User: The target is the autoinducer 2-degrading protein LsrG: MFGILFRIEAQPGKYQELVDFMKWDGKVCRDQEPGTLRFEFYRDPKDENALYVYEAYRDTQAFEAHKNNAPFQRWISGLQAELGTNLKILFRGEAAWSPED
The starting antibody Fv, numbered sequentially along each chain: VH: DVQLQESGPSLVKPSQTLSLTCSVTGDSISSDYWSWIRKFPGNRLEYMGYVSSDGSTYYNPSLKSRISITRDTSKNQYYLDLNSVTTEDTATYYCANRALDYWGQGTLVTVSA VL: DIVLTQSPATLSVTPGNSVSLSCRASQSIEFFLHWYQQKSHESPRLLIKAAEIRVSGIPSRFSGSGSGTDFTLSINSVETEDFGMYFCQQAFQLPFTFGGGTKLEIK

Structure prediction before any mutation:
């Protein structure tokens, strides 16, 4: 099990579209990706235009499955930079402990 | 099965506006983002900008206020206008979808007196 | 703007040998790097997306690796149809930018 936490700011006028993308990605994870254990995003309390996004995967095979789905494919092809700016990965690492396993 | 085809003049005089059309078949232009890219002599590629699915645009700051990208969803076409061209705007112009995995054939535009 | 530096500028190779092409970014672009092939009088053709994902229909002799700032396109056992220009492109930050290219030519 490993997790990824990143922060991203919305491009001008793109906040709602960025939120809608994250909801779509989260719904695909819930409905189609049993190995994606968490997909959640949070408002930045210090910046109403920014989000924190947390993802957790059972293993690398689960992350490969996520990469094959439409939200990820759109994200990497350009949508990340079209909707967001200043993407910063805050951590990527293995779980030290999880209550769900 | 998306296909893109550029059309427009091959020769434009300095200080004029370069105007190109991209005709899209196999998909609706209202469902994606659509880009213009150009390739200069010497193989340098430049991303020029896009028009989004809702009609909003992005322009490369290197082109400042010289560039305009528009669309006509009823014709399934989108357009490039580049104002006040110089000989340095001589390039092969490509249209492409957002993912840059479907490209037109490219059209060479020469800017010359 | 994020600068992508490709090396070498020209790579001469005998068919059957393996080669590696380098792309270096001026800042971290995570894995948002794509590789294109362009032959004379053709449009660019996407080979690899997100540093390592081979596009459907691209021969398995093509592979990509790297993350952050240093990326590699590998061609195992080059074939005569592989000669042409190769470009890297970042999709991390607008404006998207391309490398200067590597020309792969017959030795």
């Amino acid at each position: 099990m490993f997790g990824i936490l990143f922060r991203i700011e919305a491009q001008p006028g793109k906040y709602q579209e960025l939120v809608d993308f994250m909801k779509w990605d989260g719904k695909v994870c819930r409905d189609q990706e049993p190995g994606t254990l968490r997909f959640e995003f949070y408002r930045d309390p210090k910046d109403e235009n920014a989000l924190y996004v947390y993802e957790a995967y059972r293993d690398t095979q689960a992350f490969e499955a996520h990469k094959n789905n439409a939200p990820f494919q759109r994200w990497i092809s350009g949508l990340q930079a079209e909707l967001g700016t200043n993407l910063k990965i805050l951590f990527r690492g293995e779980a030290a402990w999880s209550p769900e396993d | 099965d998306v296909q893109l085809q550029e059309s427009g003049p091959s020769l434009v005089k300095p200080s004029q506006t370069l105007s190109l059309t991209c005709s899209v078949t196999g998909d609706s232009i209202s469902s994606d983002y659509w880009s213009w890219i150009r390739k200069f002599p010497g193989n340098r590629l430049e991303y020029m900008g896009y028009v989004s699915s809702d009609g909003s645009t992005y322009y490369n700051p290197s082109l400042k206020s010289r560039i305009s990208i528009t669309r006509d969803t009823s014709k399934n076409q989108y357009y490039l206008d580049l104002n006040s061209v110089t000989t340095e705007d001589t390039a092969t112009y490509y249209c492409a979808n957002r993912a840059l995995d479907y490209w037109g054939q490219g059209t060479l535009v020469t800017v010359s007196a | 703007d994020i600068v992508l530096t490709q090396s070498p500028a020209t790579l001469s190779v005998t068919p059957g040998n393996s080669v590696s092409l380098s792309c270096r970014a001026s800042q971290s672009i995570e894995f948002f790097l794509h590789w294109y092939q362009q032959k004379s009088h053709e449009s660019p053709r996407l080979l690899i997306k997100a540093a390592e994902i081979r596009v459907s229909g691209i021969p398995s002799r093509f592979s990509g690796s790297g993350s952050g700032t240093d990326f590699t396109l590998s061609i195992n056992s080059v074939e005569t149809e592989d000669f042409g220009m190769y470009f890297c492109q970042q999709a991390f930050q607008l404006p998207f930018t391309f490398g200067g290219g590597t020309k792969l030519e017959i030795k």

Reply: All structures and binding effects here are computed, not measured.

User: Is heavy A99I + light F92L beneficial, detrimental or neutral?

Reply: Highly detrimental, as predicted. In the parent, heavy Ala99 in CDR-H3 grazes target Ser77, while light Phe92 in CDR-L3 rests on target Leu87 and makes a backbone hydrogen bond to Gln80. The mutant has no reliable pose, so the cause is unclear.

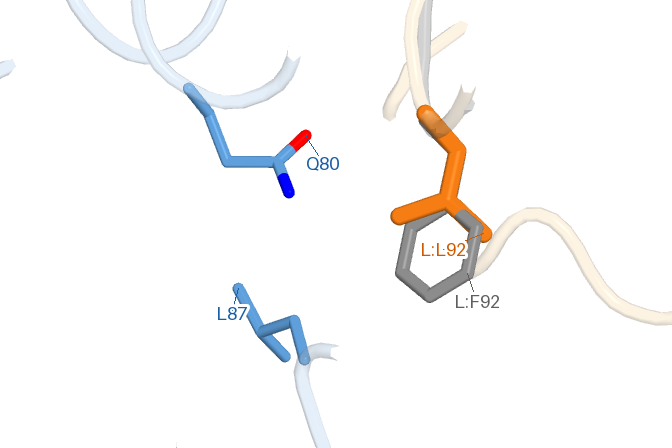
Light F92L near target Gln80 and Leu87, with the old side chain gray, the new orange and the target blue. Throughout, dashed lines are the polar contacts of just the one model drawn; the text follows the consensus of the predictions, so the two can differ.

User: Would heavy Y33W + light A50S bind better or worse than the parent?

Reply: Far worse, by prediction. In CDR-H1, Trp33 keeps tyrosine's contact with target Glu82 and adds Leu79. In CDR-L2, Ser50 touches target Ile76 as alanine does. A hydroxyl may suit that nonpolar neighbor poorly, but the contacts hardly explain such a drop.

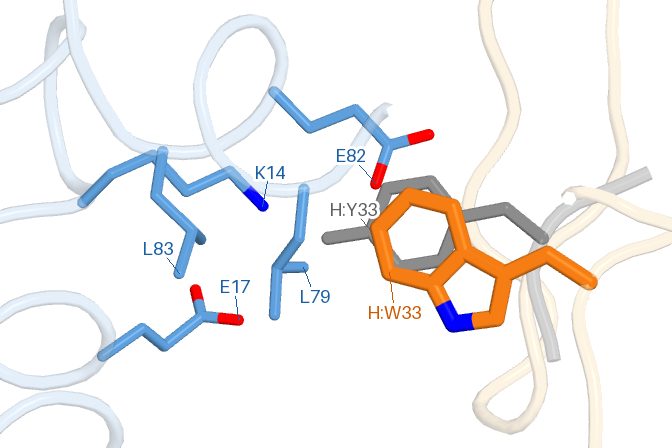
Heavy Y33W near target Leu79 and Glu82.

User: Does light F32W + K49R gain or lose affinity?

Reply: It loses a great deal of predicted affinity. The parent's Phe32 in CDR-L1 lies against target Trp75, Ile76 and Gln80, and framework Lys49 hydrogen-bonds to target Gln73 and touches Ile76. Larger side chains might crowd this helix, though the mutant's placement is too uncertain to tell.

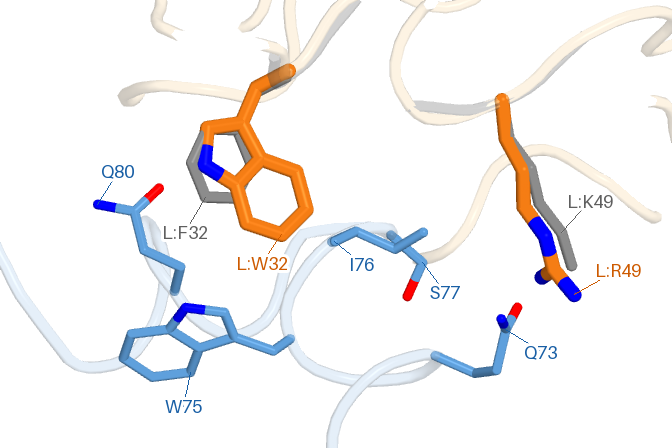
Light F32W + K49R, overlaid on the parent's pose, near target Gln73, Trp75, Ile76 and Gln80.

User: Does heavy D101A + light I53M improve binding?

Reply: Yes, predicted binding improves, and this becomes the parent. Light Ile53 in CDR-L2 only brushes target Lys67, Phe72 and Ile76, whereas flexible methionine settles against Lys67, plausibly along its hydrocarbon stem. Heavy position 101 in CDR-H3 makes no lasting contact either way, but its lost charge could also matter.

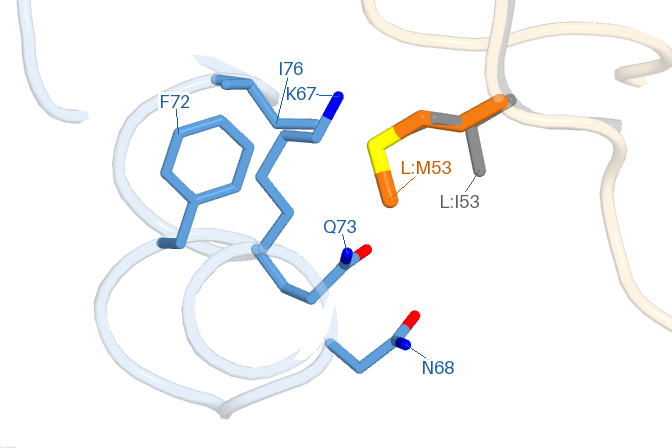
Light I53M near target Lys67, Phe72 and Ile76.

User: Does light E30S + K49Y make it bind better?

Reply: No, it is expected to bind worse. Tyr49 keeps the hydrogen bond to target Gln73 and the Ile76 contact, adding packing on Gln73. In CDR-L1, however, short Ser30 scarcely reaches target Ile89, a strand residue that glutamate lies against. That loss may outweigh the gain.

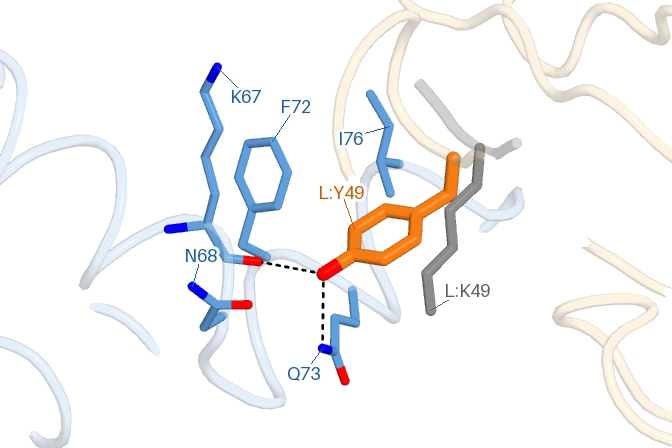
Light K49Y near target Gln73 and Ile76.

User: Summarize the effect of heavy D54E + light F32P + light F96G.

Reply: Reduced binding is predicted. In CDR-H2, Glu54 escapes aspartate's like-charge approach to target Glu17. But Pro32 loses target Trp75, and Gly96 in CDR-L3 gives up phenylalanine's contacts with target Gly78 and Ala81. Removing two aromatic rings probably costs more than the charge relief returns.

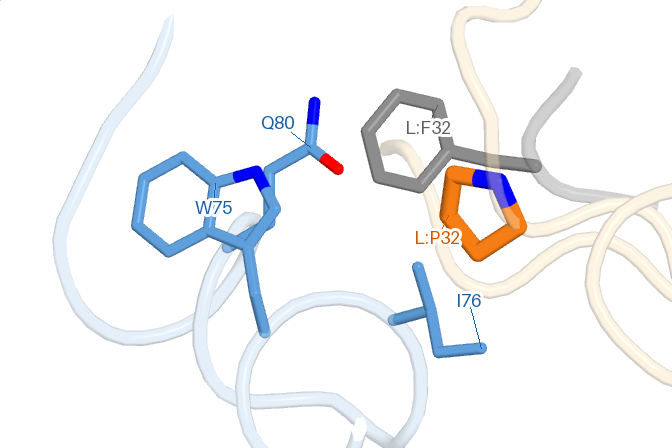
Light F32P near target Trp75, Ile76 and Gln80.

User: Which label fits light F92P + F96Y?

Reply: Strongly detrimental, in the model. Pro92 makes a backbone hydrogen bond to target Gln80 but loses Leu87. Tyr96 keeps target Ala81 and swaps packing on Gly78 for a hydrogen bond to its backbone. These polar contacts seem poor substitutes for nonpolar ones.

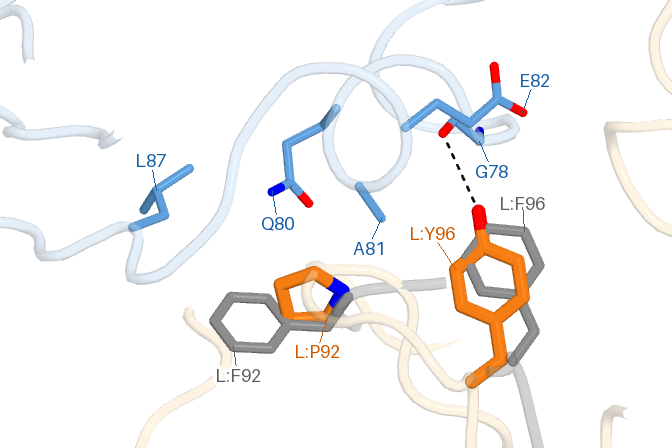
Light F92P + F96Y near target Gly78, Gln80, Ala81 and Leu87.

User: Would heavy R98F + light A91S + light L94I bind better or worse?

Reply: Better, by prediction, and all three carry forward. Heavy Arg98 in CDR-H3 forms a salt bridge with target Glu82 but sits near the like-charged Arg74. Phenylalanine instead lies against target Arg74, Ser77, Gly78 and Leu79, while heavy Tyr50 now hydrogen-bonds to Glu82. In CDR-L3, Ser91 adds a hydrogen bond to the target's Ile76 backbone, and Ile94 keeps Ala81 but loses Glu82. Trading repulsion for packing may help, though no mutation is isolated.

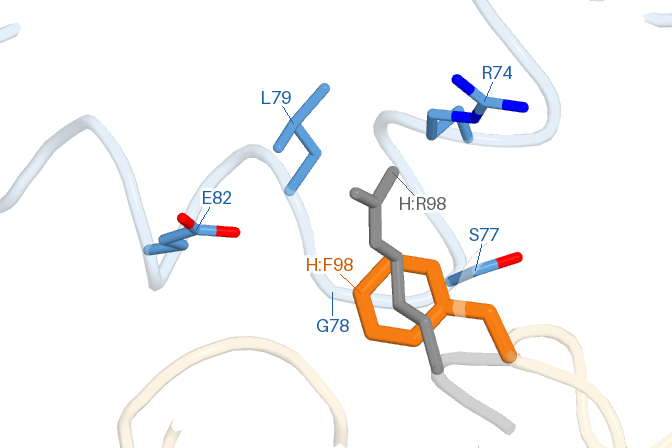
Heavy R98F near target Arg74, Ser77, Gly78, Leu79 and Glu82.

User: Does light F32L + F96R gain or lose affinity?

Reply: Modeled affinity falls sharply. Leu32 holds target Ile76 but loses Trp75 and Gln80. Arg96 hydrogen-bonds to the target's Ser77 backbone but abandons Gly78 and Ala81, a small nonpolar patch probably ill suited to a charge.

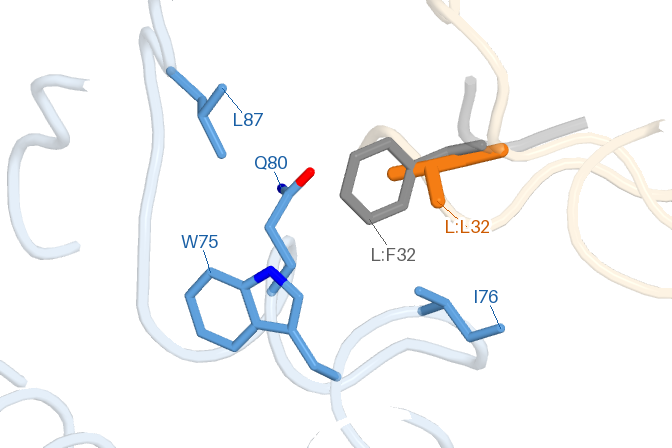
Light F32L near target Trp75, Ile76 and Gln80.

User: Is binding improved with light E30D + S91E?

Reply: No, predicted binding declines steeply, and no dependable pose emerges. The parent's Glu30 touches target Ile89, and Ser91 bonds to the target's Ile76 backbone. Glutamate is larger than serine and normally cannot donate that hydrogen bond, which is a possible cause.

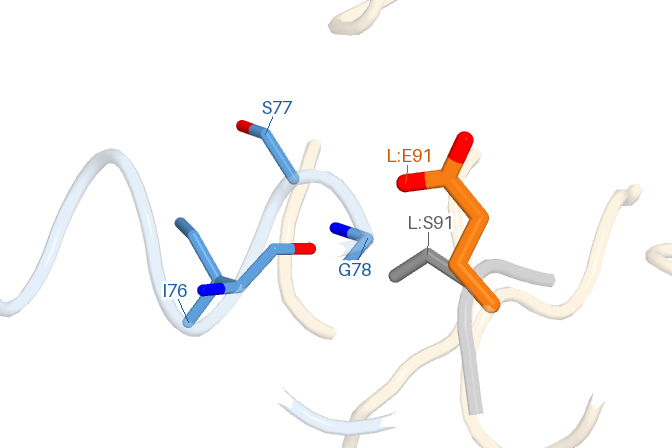
Light S91E near target Ile76, Ser77 and Gly78.

User: Does heavy Y33H + light I94L bind better?

Reply: Yes, predicted binding goes up, making this the parent. Heavy Tyr33 now touches target Arg74 and Leu79; histidine instead lies against Glu82 and hydrogen-bonds to it, as heavy Tyr50 loses its own bond there. A compact donor plausibly suits that carboxylate. Light position 94 returns to leucine, still on target Ala81, and may contribute too.

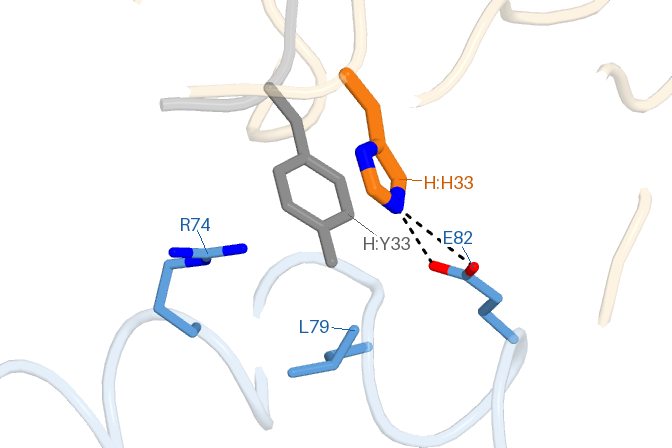
Heavy Y33H near target Arg74, Leu79 and Glu82.

User: Summarize heavy T57A + light S91A.

Reply: Essentially unaltered predicted binding, so the parent stays. Heavy position 57 in CDR-H2 has no stable target contact before or after. Light Ala91 loses the hydrogen bond to target Ile76 and only skims the surface, suggesting the bond matters little.

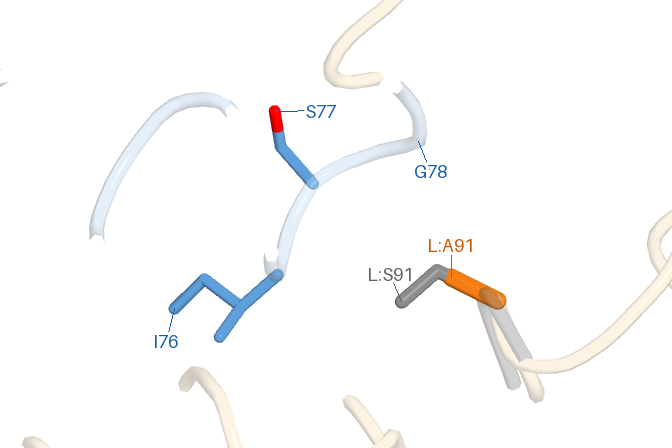
Light S91A near target Ile76, Ser77 and Gly78.

User: Which label fits heavy S30T + light S91A?

Reply: Neutral, as computed, and the parent is kept. Heavy position 30 in CDR-H1 makes no persistent contact as either residue. Light Ala91 again drops the bond to target Ile76 at no evident cost, so small size may matter more than the hydroxyl.

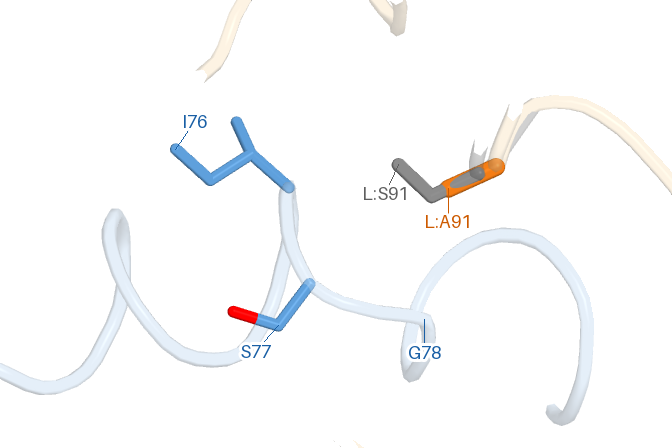
Light S91A beside target Ile76, Ser77 and Gly78.

User: Would heavy Y50M + light K49R bind better or worse?

Reply: Worse, the prediction says. Met50 in CDR-H2 touches target Glu82 as tyrosine does, although heavy His33 stops packing there. Light Arg49 keeps target Gln73 and Ile76 and adds a hydrogen bond to Ser77. With contacts also gained elsewhere, the decline has no clear explanation.

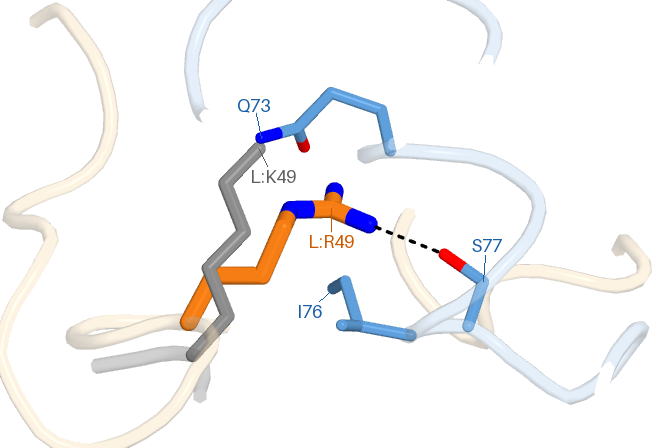
Light K49R near target Gln73, Ile76 and Ser77.

User: Does light F32P + L94I gain or lose affinity?

Reply: It loses predicted affinity. Pro32 retains only target Ile76, dropping Trp75 and Gln80, and light Phe31 and Lys49 also slip off Ile76. Ile94 barely reaches target Ala81. Proline probably cannot cover the helix as phenylalanine does.

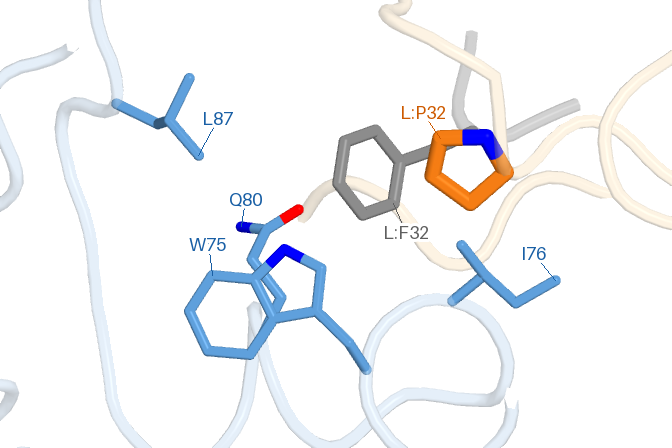
Light F32P near target Trp75, Ile76 and Gln80.

User: Is binding improved with light E30D + S91G?

Reply: No, modeled binding declines. Asp30 trades target Ile89 for a salt bridge with Arg92, and Gly91 loses the bond to target Ile76. Since Ala91 also lacks that bond, the lost Ile89 contact or glycine's flexibility is a likelier cause.

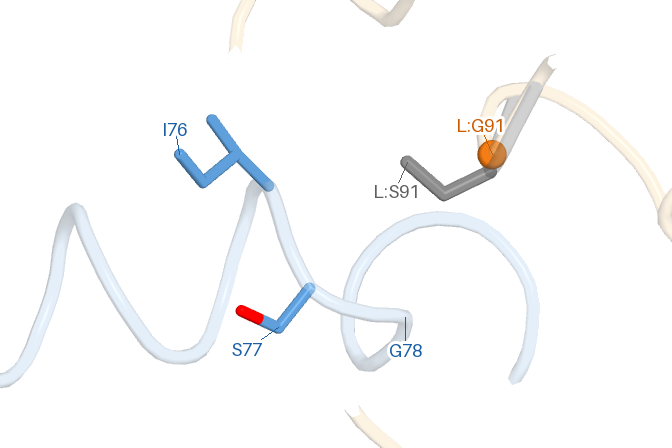
Light S91G near target Ile76, Ser77 and Gly78.

User: Which design is best overall?

Reply: The one carrying heavy Y33H + R98F + D101A and light I53M + A91S, predicted to bind far better than the start: VH: DVQLQESGPSLVKPSQTLSLTCSVTGDSISSDHWSWIRKFPGNRLEYMGYVSSDGSTYYNPSLKSRISITRDTSKNQYYLDLNSVTTEDTATYYCANFALAYWGQGTLVTVSA VL: DIVLTQSPATLSVTPGNSVSLSCRASQSIEFFLHWYQQKSHESPRLLIKAAEMRVSGIPSRFSGSGSGTDFTLSINSVETEDFGMYFCQQSFQLPFTFGGGTKLEIK

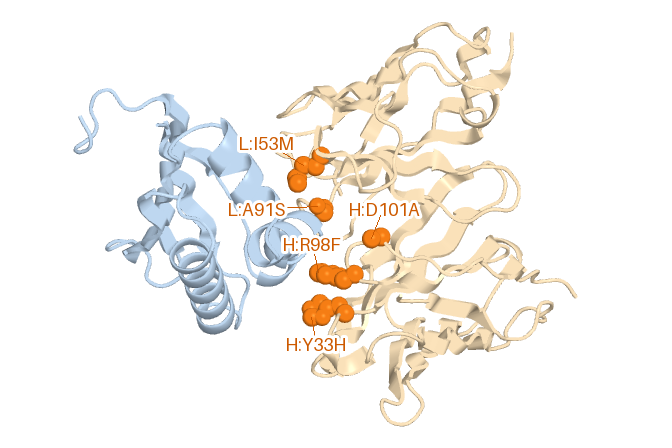
The final complex, with the target pale blue, the binder pale orange and changed side chains as orange spheres.

User: What does this target want from a binder?

Reply: The predictions favor aromatic cover over the target's Phe72 to Ala81 stretch: light Phe31 and Phe32 around Ile76, and heavy Phe98 and light Phe96 on Gly78. Nearby, they favor light Phe92 on target Leu87, Leu94 on Ala81, Met53 on Lys67 and Glu30 on Ile89.

The favored polar partners are heavy His33, beside Tyr50, for target Glu82, light Lys49 for Gln73, light Glu52 for Lys67 and light His34 for the Ile76 backbone. Light position 91 suits serine or alanine.

The predictions disfavor replacing light Phe32, Phe92, Phe96 or Lys49, shortening light Glu30, or placing a charge at light 91 or 96. Every mutant combines mutations, so these single-position preferences remain inferences.